Scientist: The site's landmark is a phenylalanine on a helix near the target's C-terminus, ringed by side chains from all three CDRs of our nanobody. The target is protein S100 from Gadus, possibly a single domain of it.

Target sequence: MSVLDSIGFLIATFERYAGEDGDKRTLSKPELKKLIQTELKGLIATSKPGEVDKLMDDLDHNKDKLVDFQEYMTFMAAVTMICHEFFTKQ

Starting nanobody: QVQLVESGGGLVQPGGSLRLSCAASGSISDFFVVGWYRQAPGEQRESVASMYFNGSTRYADSVKGRFTISRDNAKNTVALQMNSLKPEDTAVYYCHAALILGLGAEEYWGQGTQVTVSS

Backbone model:
């Protein structure tokens, strides 16, 4: 597995979930919730229903109920940085 | 609230083995990292073994080749198999887990289980 594969998977994942309601440039709250629960299970806690909704509100900076690719990638970076901090504490 | 409960500690002779188990009250699949720390009297708490969401593991140099961490998501448990135990392994062992909630991490600790290795 290469870094090129990882970049491709990040892009394809966004497009798979964003395309469900016809607008491929953004994720609606239901689409983002489905992406997190399906693809990020085991990394993002999903057993507390209200907490995923709070996360979606935090990612939607302009409060239009949509998350664009930049916001999605900012989230993925933030999560990755959290994991890296714990990995380097060992 | 997530709670972690350790079991399996005890007294063992040098060269012996113990298996520690940690049961979680919440879903263990929510934790991006689970692991074990230990603290001996007068010492700082130290990481012993960790397992990440992708199955990668890390061990303290002092336990490599002797200790093995494993996870059973179906039983909602984390285990530490400790072989070839030495008096220096004597400590209170703590189960540790962390999850990502929103854009931050939350950490959880068990109450600890005593492991004593003495002749």

What are we going on?

Colleague: Both structures and binding effects are computed, with nothing measured. Numbering runs sequentially along each chain, without an antibody scheme. That landmark is the target's Phe86. The site also includes neighbouring helical residues and a target loop from Gly42 to Lys48.

Scientist: What does the nanobody mutation Ala105Leu do in CDR3?

Colleague: It is predicted to be harmful. Leucine lies against the target's Phe86 just as alanine does, while the binder's Tyr52 loses its hydrogen bond to the backbone of target Phe87. The extra bulk may shift the fit without finding a new partner.

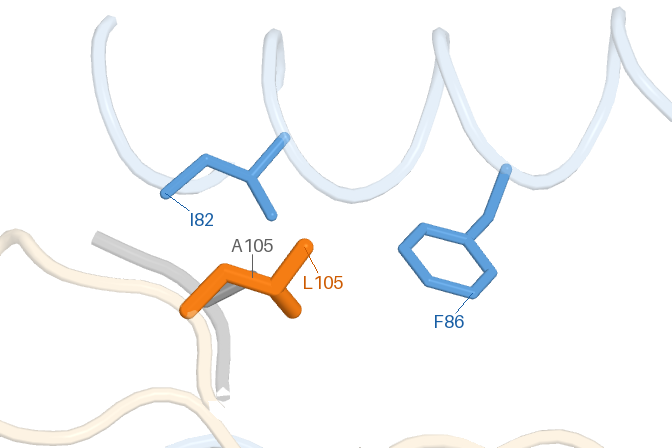
Ala105Leu beside target Ile82 and Phe86, with the old side chain in gray, the new one in orange and target residues in blue. Dashes in these pictures mark polar contacts in a single prediction; only those that persist from model to model count as bonds in the text.

Scientist: And Leu101Lys, in the same loop?

Colleague: That is predicted to be harmless, though no gain. Lysine keeps the contact with target Glu51 but brings a positive charge near target Lys48, and the binder's Leu103 leaves target Leu55. Attraction and repulsion may roughly cancel. We keep leucine.

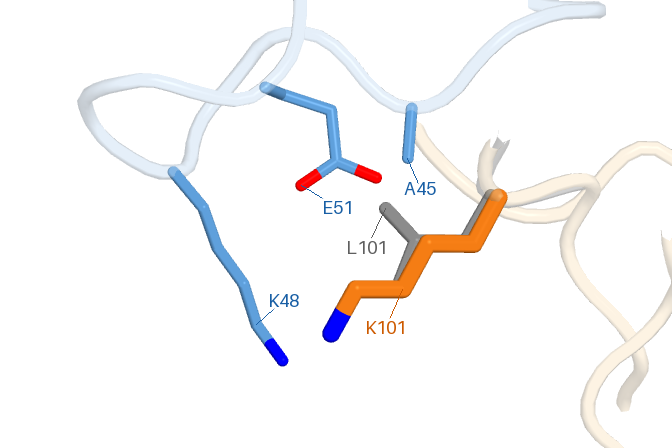
Leu101Lys with target Ala45, Lys48 and Glu51.

Scientist: What about Arg58Tyr in CDR2?

Colleague: The model makes this candidate more likely to bind, and it becomes the working design. Arginine touches the target's Phe87 and Gln90, whereas tyrosine here touches only Gln90. A neutral ring may suit this edge better than a flexible, charged chain, but the contacts alone don't explain the gain.

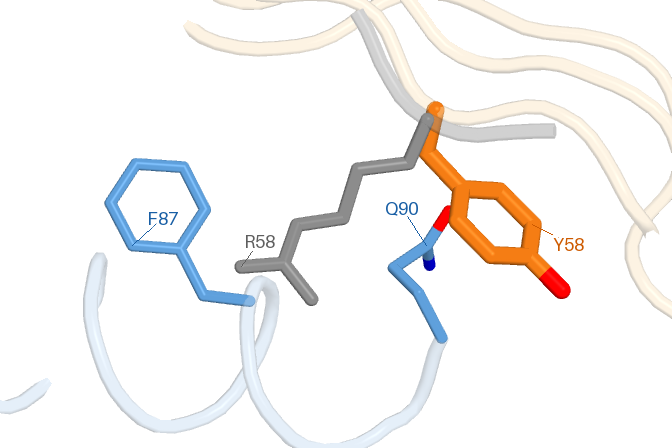
Arg58Tyr with target Phe87 and Gln90.

Scientist: Suppose we add Ile100Leu in CDR3.

Colleague: It is predicted to weaken binding. Leucine preserves the backbone hydrogen bond to target Ala45 and the packing against Leu43, Ile44 and Ile82, but misses Val79. The binder's Phe32 also loses target Ile82. Moving the side chain's branch seems to loosen this hydrophobic cluster, so isoleucine stays.

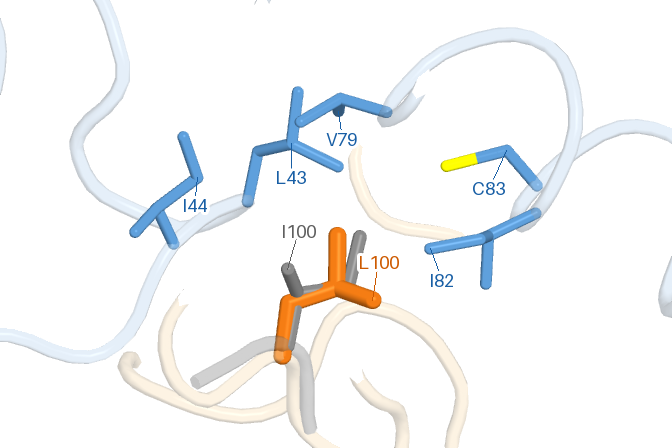
Ile100Leu among target Leu43, Ile44, Val79, Ile82 and Cys83.

Scientist: How does Tyr52Trp fare in CDR2?

Colleague: It is predicted to be helpful, and we carry it forward. Tryptophan gives up tyrosine's hydrogen bond to the backbone of target Phe86, but still covers Phe86, Phe87 and Gln90 and now reaches Cys83. The binder's framework Ser47 also settles against Gln90. A broader ring plausibly covers this largely nonpolar helix face better.

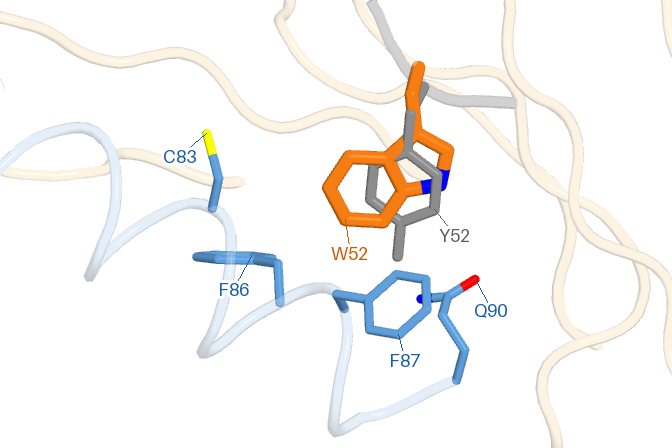
Tyr52Trp against target Cys83, Phe86, Phe87 and Gln90.

Scientist: What happens with Tyr58Trp, Leu99Phe and Gly102Phe together?

Colleague: Binding is predicted to weaken sharply. Positions 58 and 99 keep their target partners, Gln90 and Ala45. Gly102 only grazes target Leu55 and Phe75, while phenylalanine there meets the charged Glu51 and Lys54. In CDR1, the binder's Asp30 loses its packing on target Ala45 and a hydrogen bond to target Ser47. The added bulk may displace the loops, though no single mutation can be blamed.

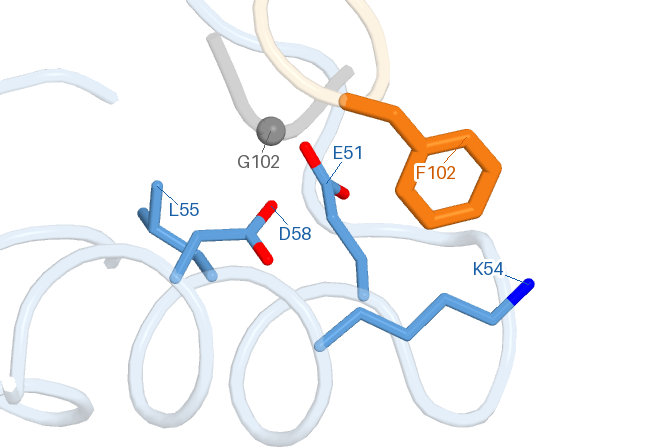
Gly102Phe near target Glu51, Lys54, Leu55 and Asp58.

Scientist: And Phe53Leu alone, in CDR2?

Colleague: That candidate is far less likely to bind, by the model. Phenylalanine rests on the target's Leu43, and with leucine the complex cannot be placed reliably. The ring's size or flat shape may matter, but there are no new contacts to check that against.

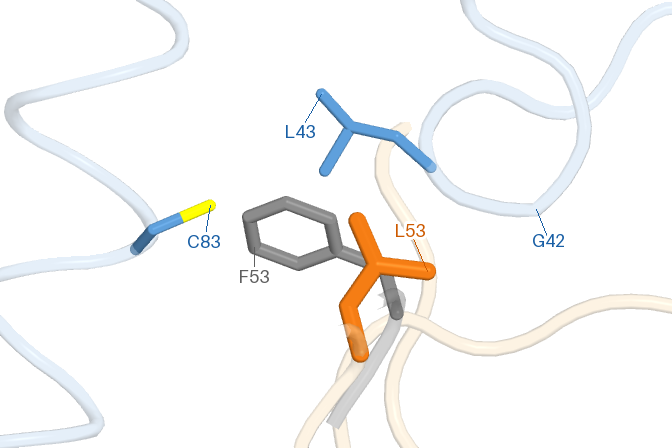
Phe53Leu with target Gly42, Leu43 and Cys83.

Scientist: Take Leu99Glu, Ile100Leu and Gly104His as a set in CDR3.

Colleague: The set is predicted to strengthen binding, and all three enter the working design. Position 99 trades packing on target Ala45 for a salt bridge with Lys48. Leu100 again misses target Val79, and His104 has no lasting partner where glycine brushes target Ile82. The binder's Glu107 gains a salt bridge to target Lys89, and its Leu103 picks up Ala78 while leaving Leu59. Binder Phe32 and His96 lose target Ile82 and Phe86, respectively.

Scientist: So does that change our view of Leu100?

Colleague: Not by itself. Alone, on an earlier working design, it is predicted to be harmful. The salt bridges may outweigh that cost, but the credit belongs to the set.

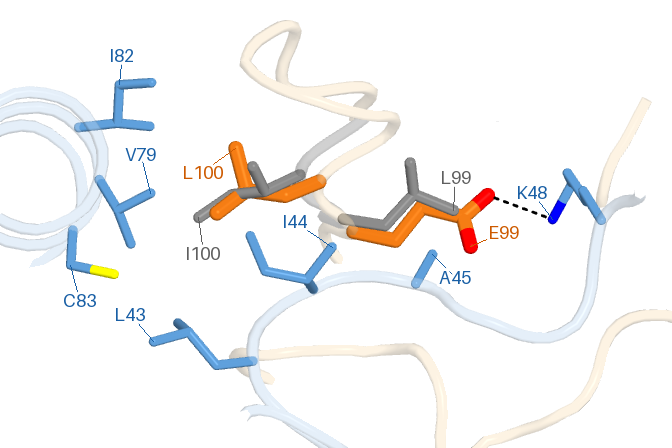
Ile100Leu and Leu99Glu with target Ile44, Ala45, Lys48, Val79 and Ile82.

Scientist: What of Phe32Tyr in CDR1 with Leu100Gln and Leu101Phe?

Colleague: They are predicted to be very harmful, leaving no trustworthy model of the complex. In the working design, Phe32 contacts target Leu43, Cys83 and Phe86, Leu100 contacts Ile44 and Ile82, and Leu101 contacts Lys48 and Glu51. Polar groups at 32 and 100 could be costly in such oily surroundings, but this candidate cannot separate the effects.

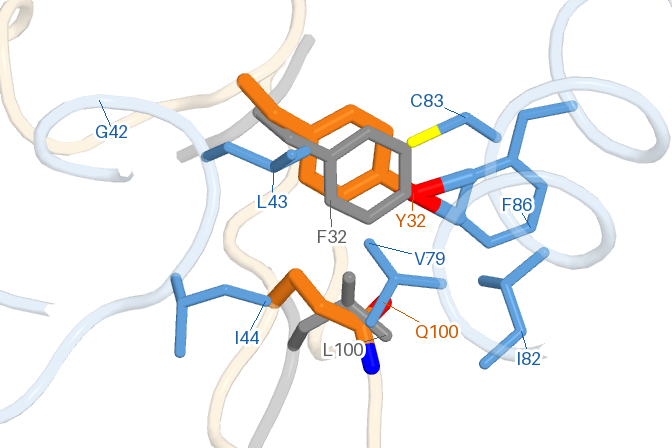
Phe32Tyr and Leu100Gln with target Leu43, Ile44, Ile82, Cys83 and Phe86.

Scientist: How about Glu107Tyr in CDR3?

Colleague: By the model, it is less likely to bind. Tyrosine still touches target Phe86 but cannot form the salt bridge to Lys89. The binder's Val33 and His96 gain contact with Phe86 as its Ala105 loses it. That reshuffling apparently fails to replace the charge pair, so glutamate stays.

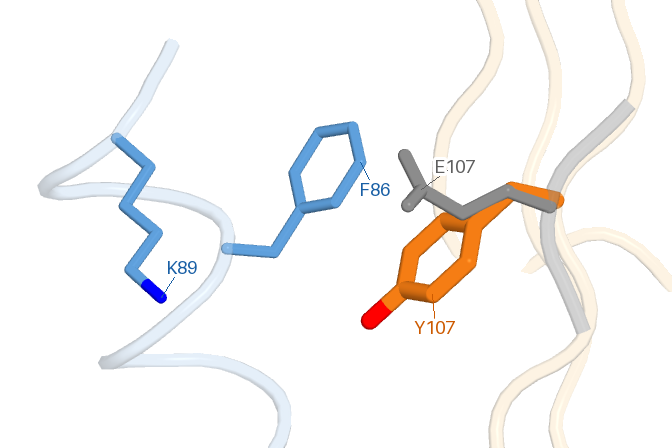
Glu107Tyr beside target Phe86 and Lys89.

Scientist: What does Phe32Tyr do by itself?

Colleague: It is predicted to weaken binding greatly. The ring keeps the same target partners, Leu43, Cys83 and Phe86, yet the binder's Ala98 loses Phe86 and the bridge from Glu107 to target Lys89 disappears. I infer that the hydroxyl is poorly accommodated in this nonpolar spot and disturbs the neighbouring fit.

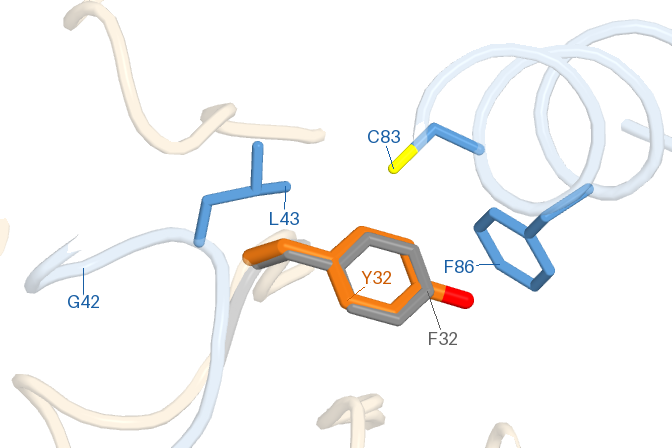
Phe32Tyr with target Gly42, Leu43, Cys83 and Phe86.

Scientist: And Phe32Pro?

Colleague: That too is predicted to be very harmful. Proline retains target Leu43 but reaches neither Cys83 nor Phe86. The binder's Asp30 loses its hydrogen bond to the backbone of target Thr46 and its packing on target Ser47. Binder Tyr58, which rests on target Phe87 in the working design, shifts to Gln90. Proline is short and constrains the backbone, so the position seems to need phenylalanine's reach as well as its nonpolar character.

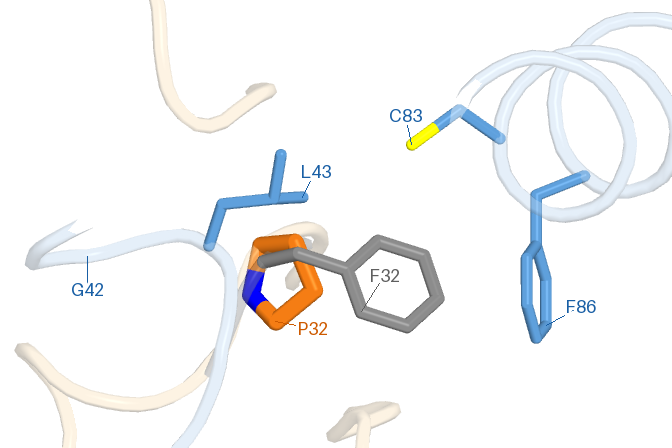
Phe32Pro with target Gly42, Leu43, Cys83 and Phe86.

Scientist: Where do Asp30Met, Trp52Ile and Leu100Asp leave us?

Colleague: With a candidate far less likely to bind, by the model, and no dependable pose. Methionine cannot reproduce aspartate's side-chain hydrogen bonding to the target loop at Thr46 and Ser47. Isoleucine offers the target helix less surface than tryptophan, and aspartate puts a charge where leucine meets target Ile44 and Ile82. Any of these could contribute.

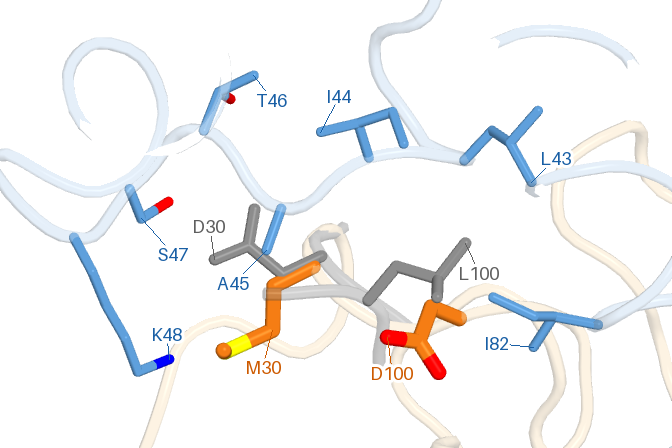
Leu100Asp and Asp30Met, laid onto the earlier design's pose, with target Ile44, Ala45, Thr46, Ser47 and Ile82.

Scientist: What is the effect of Ser50Gly in CDR2?

Colleague: Predicted binding weakens a great deal. Serine donates or accepts a hydrogen bond at target Gln90, and glycine makes no stable contact. The binder's Ser47 and Tyr58 bond to Gln90 instead, but Trp52 loses target Cys83, Tyr58 loses Phe87, and Glu107 loses its bridge to Lys89. Serine may help hold this side of the interface in register, and glycine's flexibility could add to the cost.

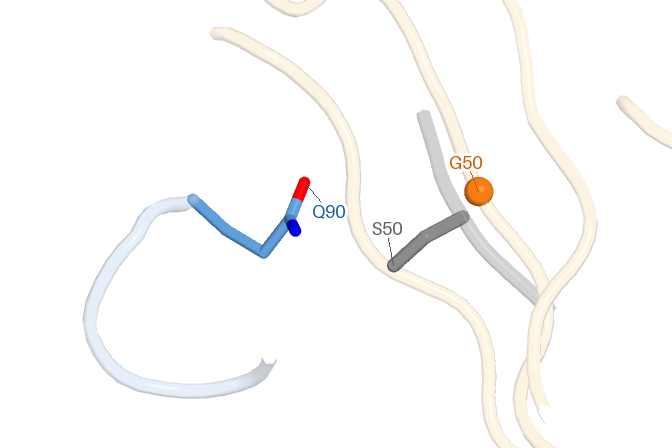
Ser50Gly beside target Gln90.

Scientist: Consider Tyr58Lys, Leu100Val and Glu107Asp together.

Colleague: The combination is predicted to be harmful. Lysine keeps target Phe87 and adds packing and a backbone hydrogen bond at Gln90, while valine preserves leucine's contacts. The shorter aspartate still touches target Phe86 but has no bridge to Lys89. Gln90 exchanges its bond with binder Ser50 for bonds with binder Tyr37 and Ser47, and Trp52 loses target Cys83. Those losses may outweigh the new bonds, though the mutations aren't tested separately.

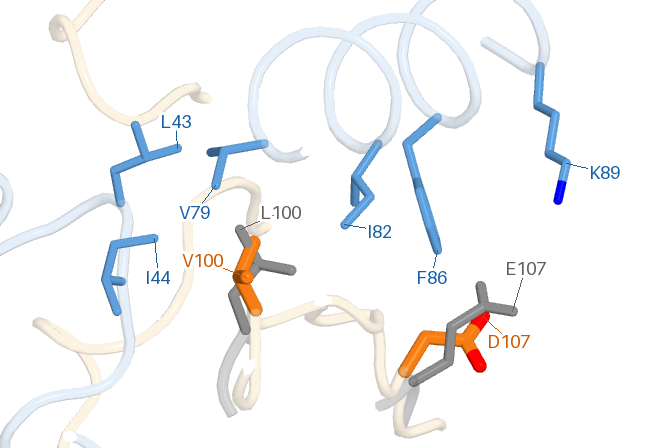
Leu100Val and Glu107Asp with target Ile44, Ile82, Phe86 and Lys89.

Scientist: And Asp30Tyr with Phe53Ile and Glu107Tyr?

Colleague: They are predicted to weaken binding severely, and no convincing arrangement emerges. They remove the aspartate that bonds to the target loop, the ring on target Leu43 and the charge paired with target Lys89. Glu107Tyr alone carries a smaller predicted penalty, so the other mutations probably add to it.

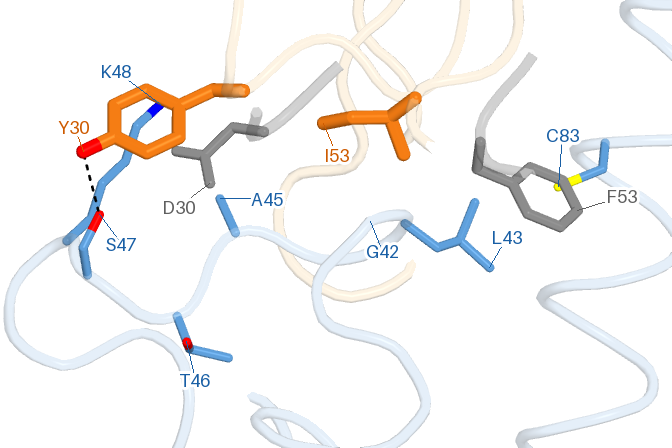
Asp30Tyr and Phe53Ile with target Leu43, Ala45, Thr46 and Ser47.

Scientist: Which design comes out best overall?

Colleague: The working design carrying Tyr52Trp, Arg58Tyr, Leu99Glu, Ile100Leu and Gly104His. By the model it is far more likely to bind than the start, and its interface is predicted with confidence.

Final nanobody: QVQLVESGGGLVQPGGSLRLSCAASGSISDFFVVGWYRQAPGEQRESVASMWFNGSTYYADSVKGRFTISRDNAKNTVALQMNSLKPEDTAVYYCHAAELLGLHAEEYWGQGTQVTVSS

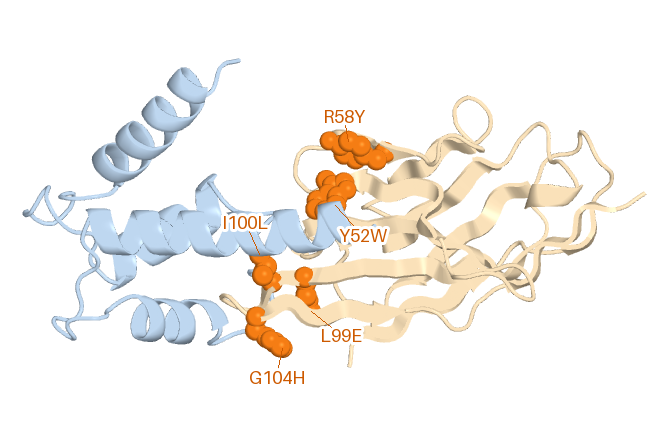
The whole final complex, with the target in pale blue, the binder in pale orange and side chains that differ from the start as orange spheres.

Scientist: So what does this target want from a binder?

Colleague: The predictions favor aromatic cover for its nonpolar patch: binder Phe32 across target Leu43, Cys83 and Phe86, Phe53 on Leu43, and Trp52 along the helix, with Tyr58 at the edge. Binder position 100 suits a branched hydrophobic side chain against target Ile44 and Ile82, with its backbone bonded to Ala45. Isoleucine is preferred in the one direct comparison.

Around that core, they favor binder Ser50 bonded to target Gln90 and Glu107 reaching target Lys89. Binder Asp30 on the target loop and Glu99 opposite target Lys48 also belong to the best design, although neither is tested alone. The changes to avoid are a hydroxyl or proline at binder position 32, losing the ring at 53, glycine at 50, leucine's extra bulk at 105, and giving up the salt bridge at 107.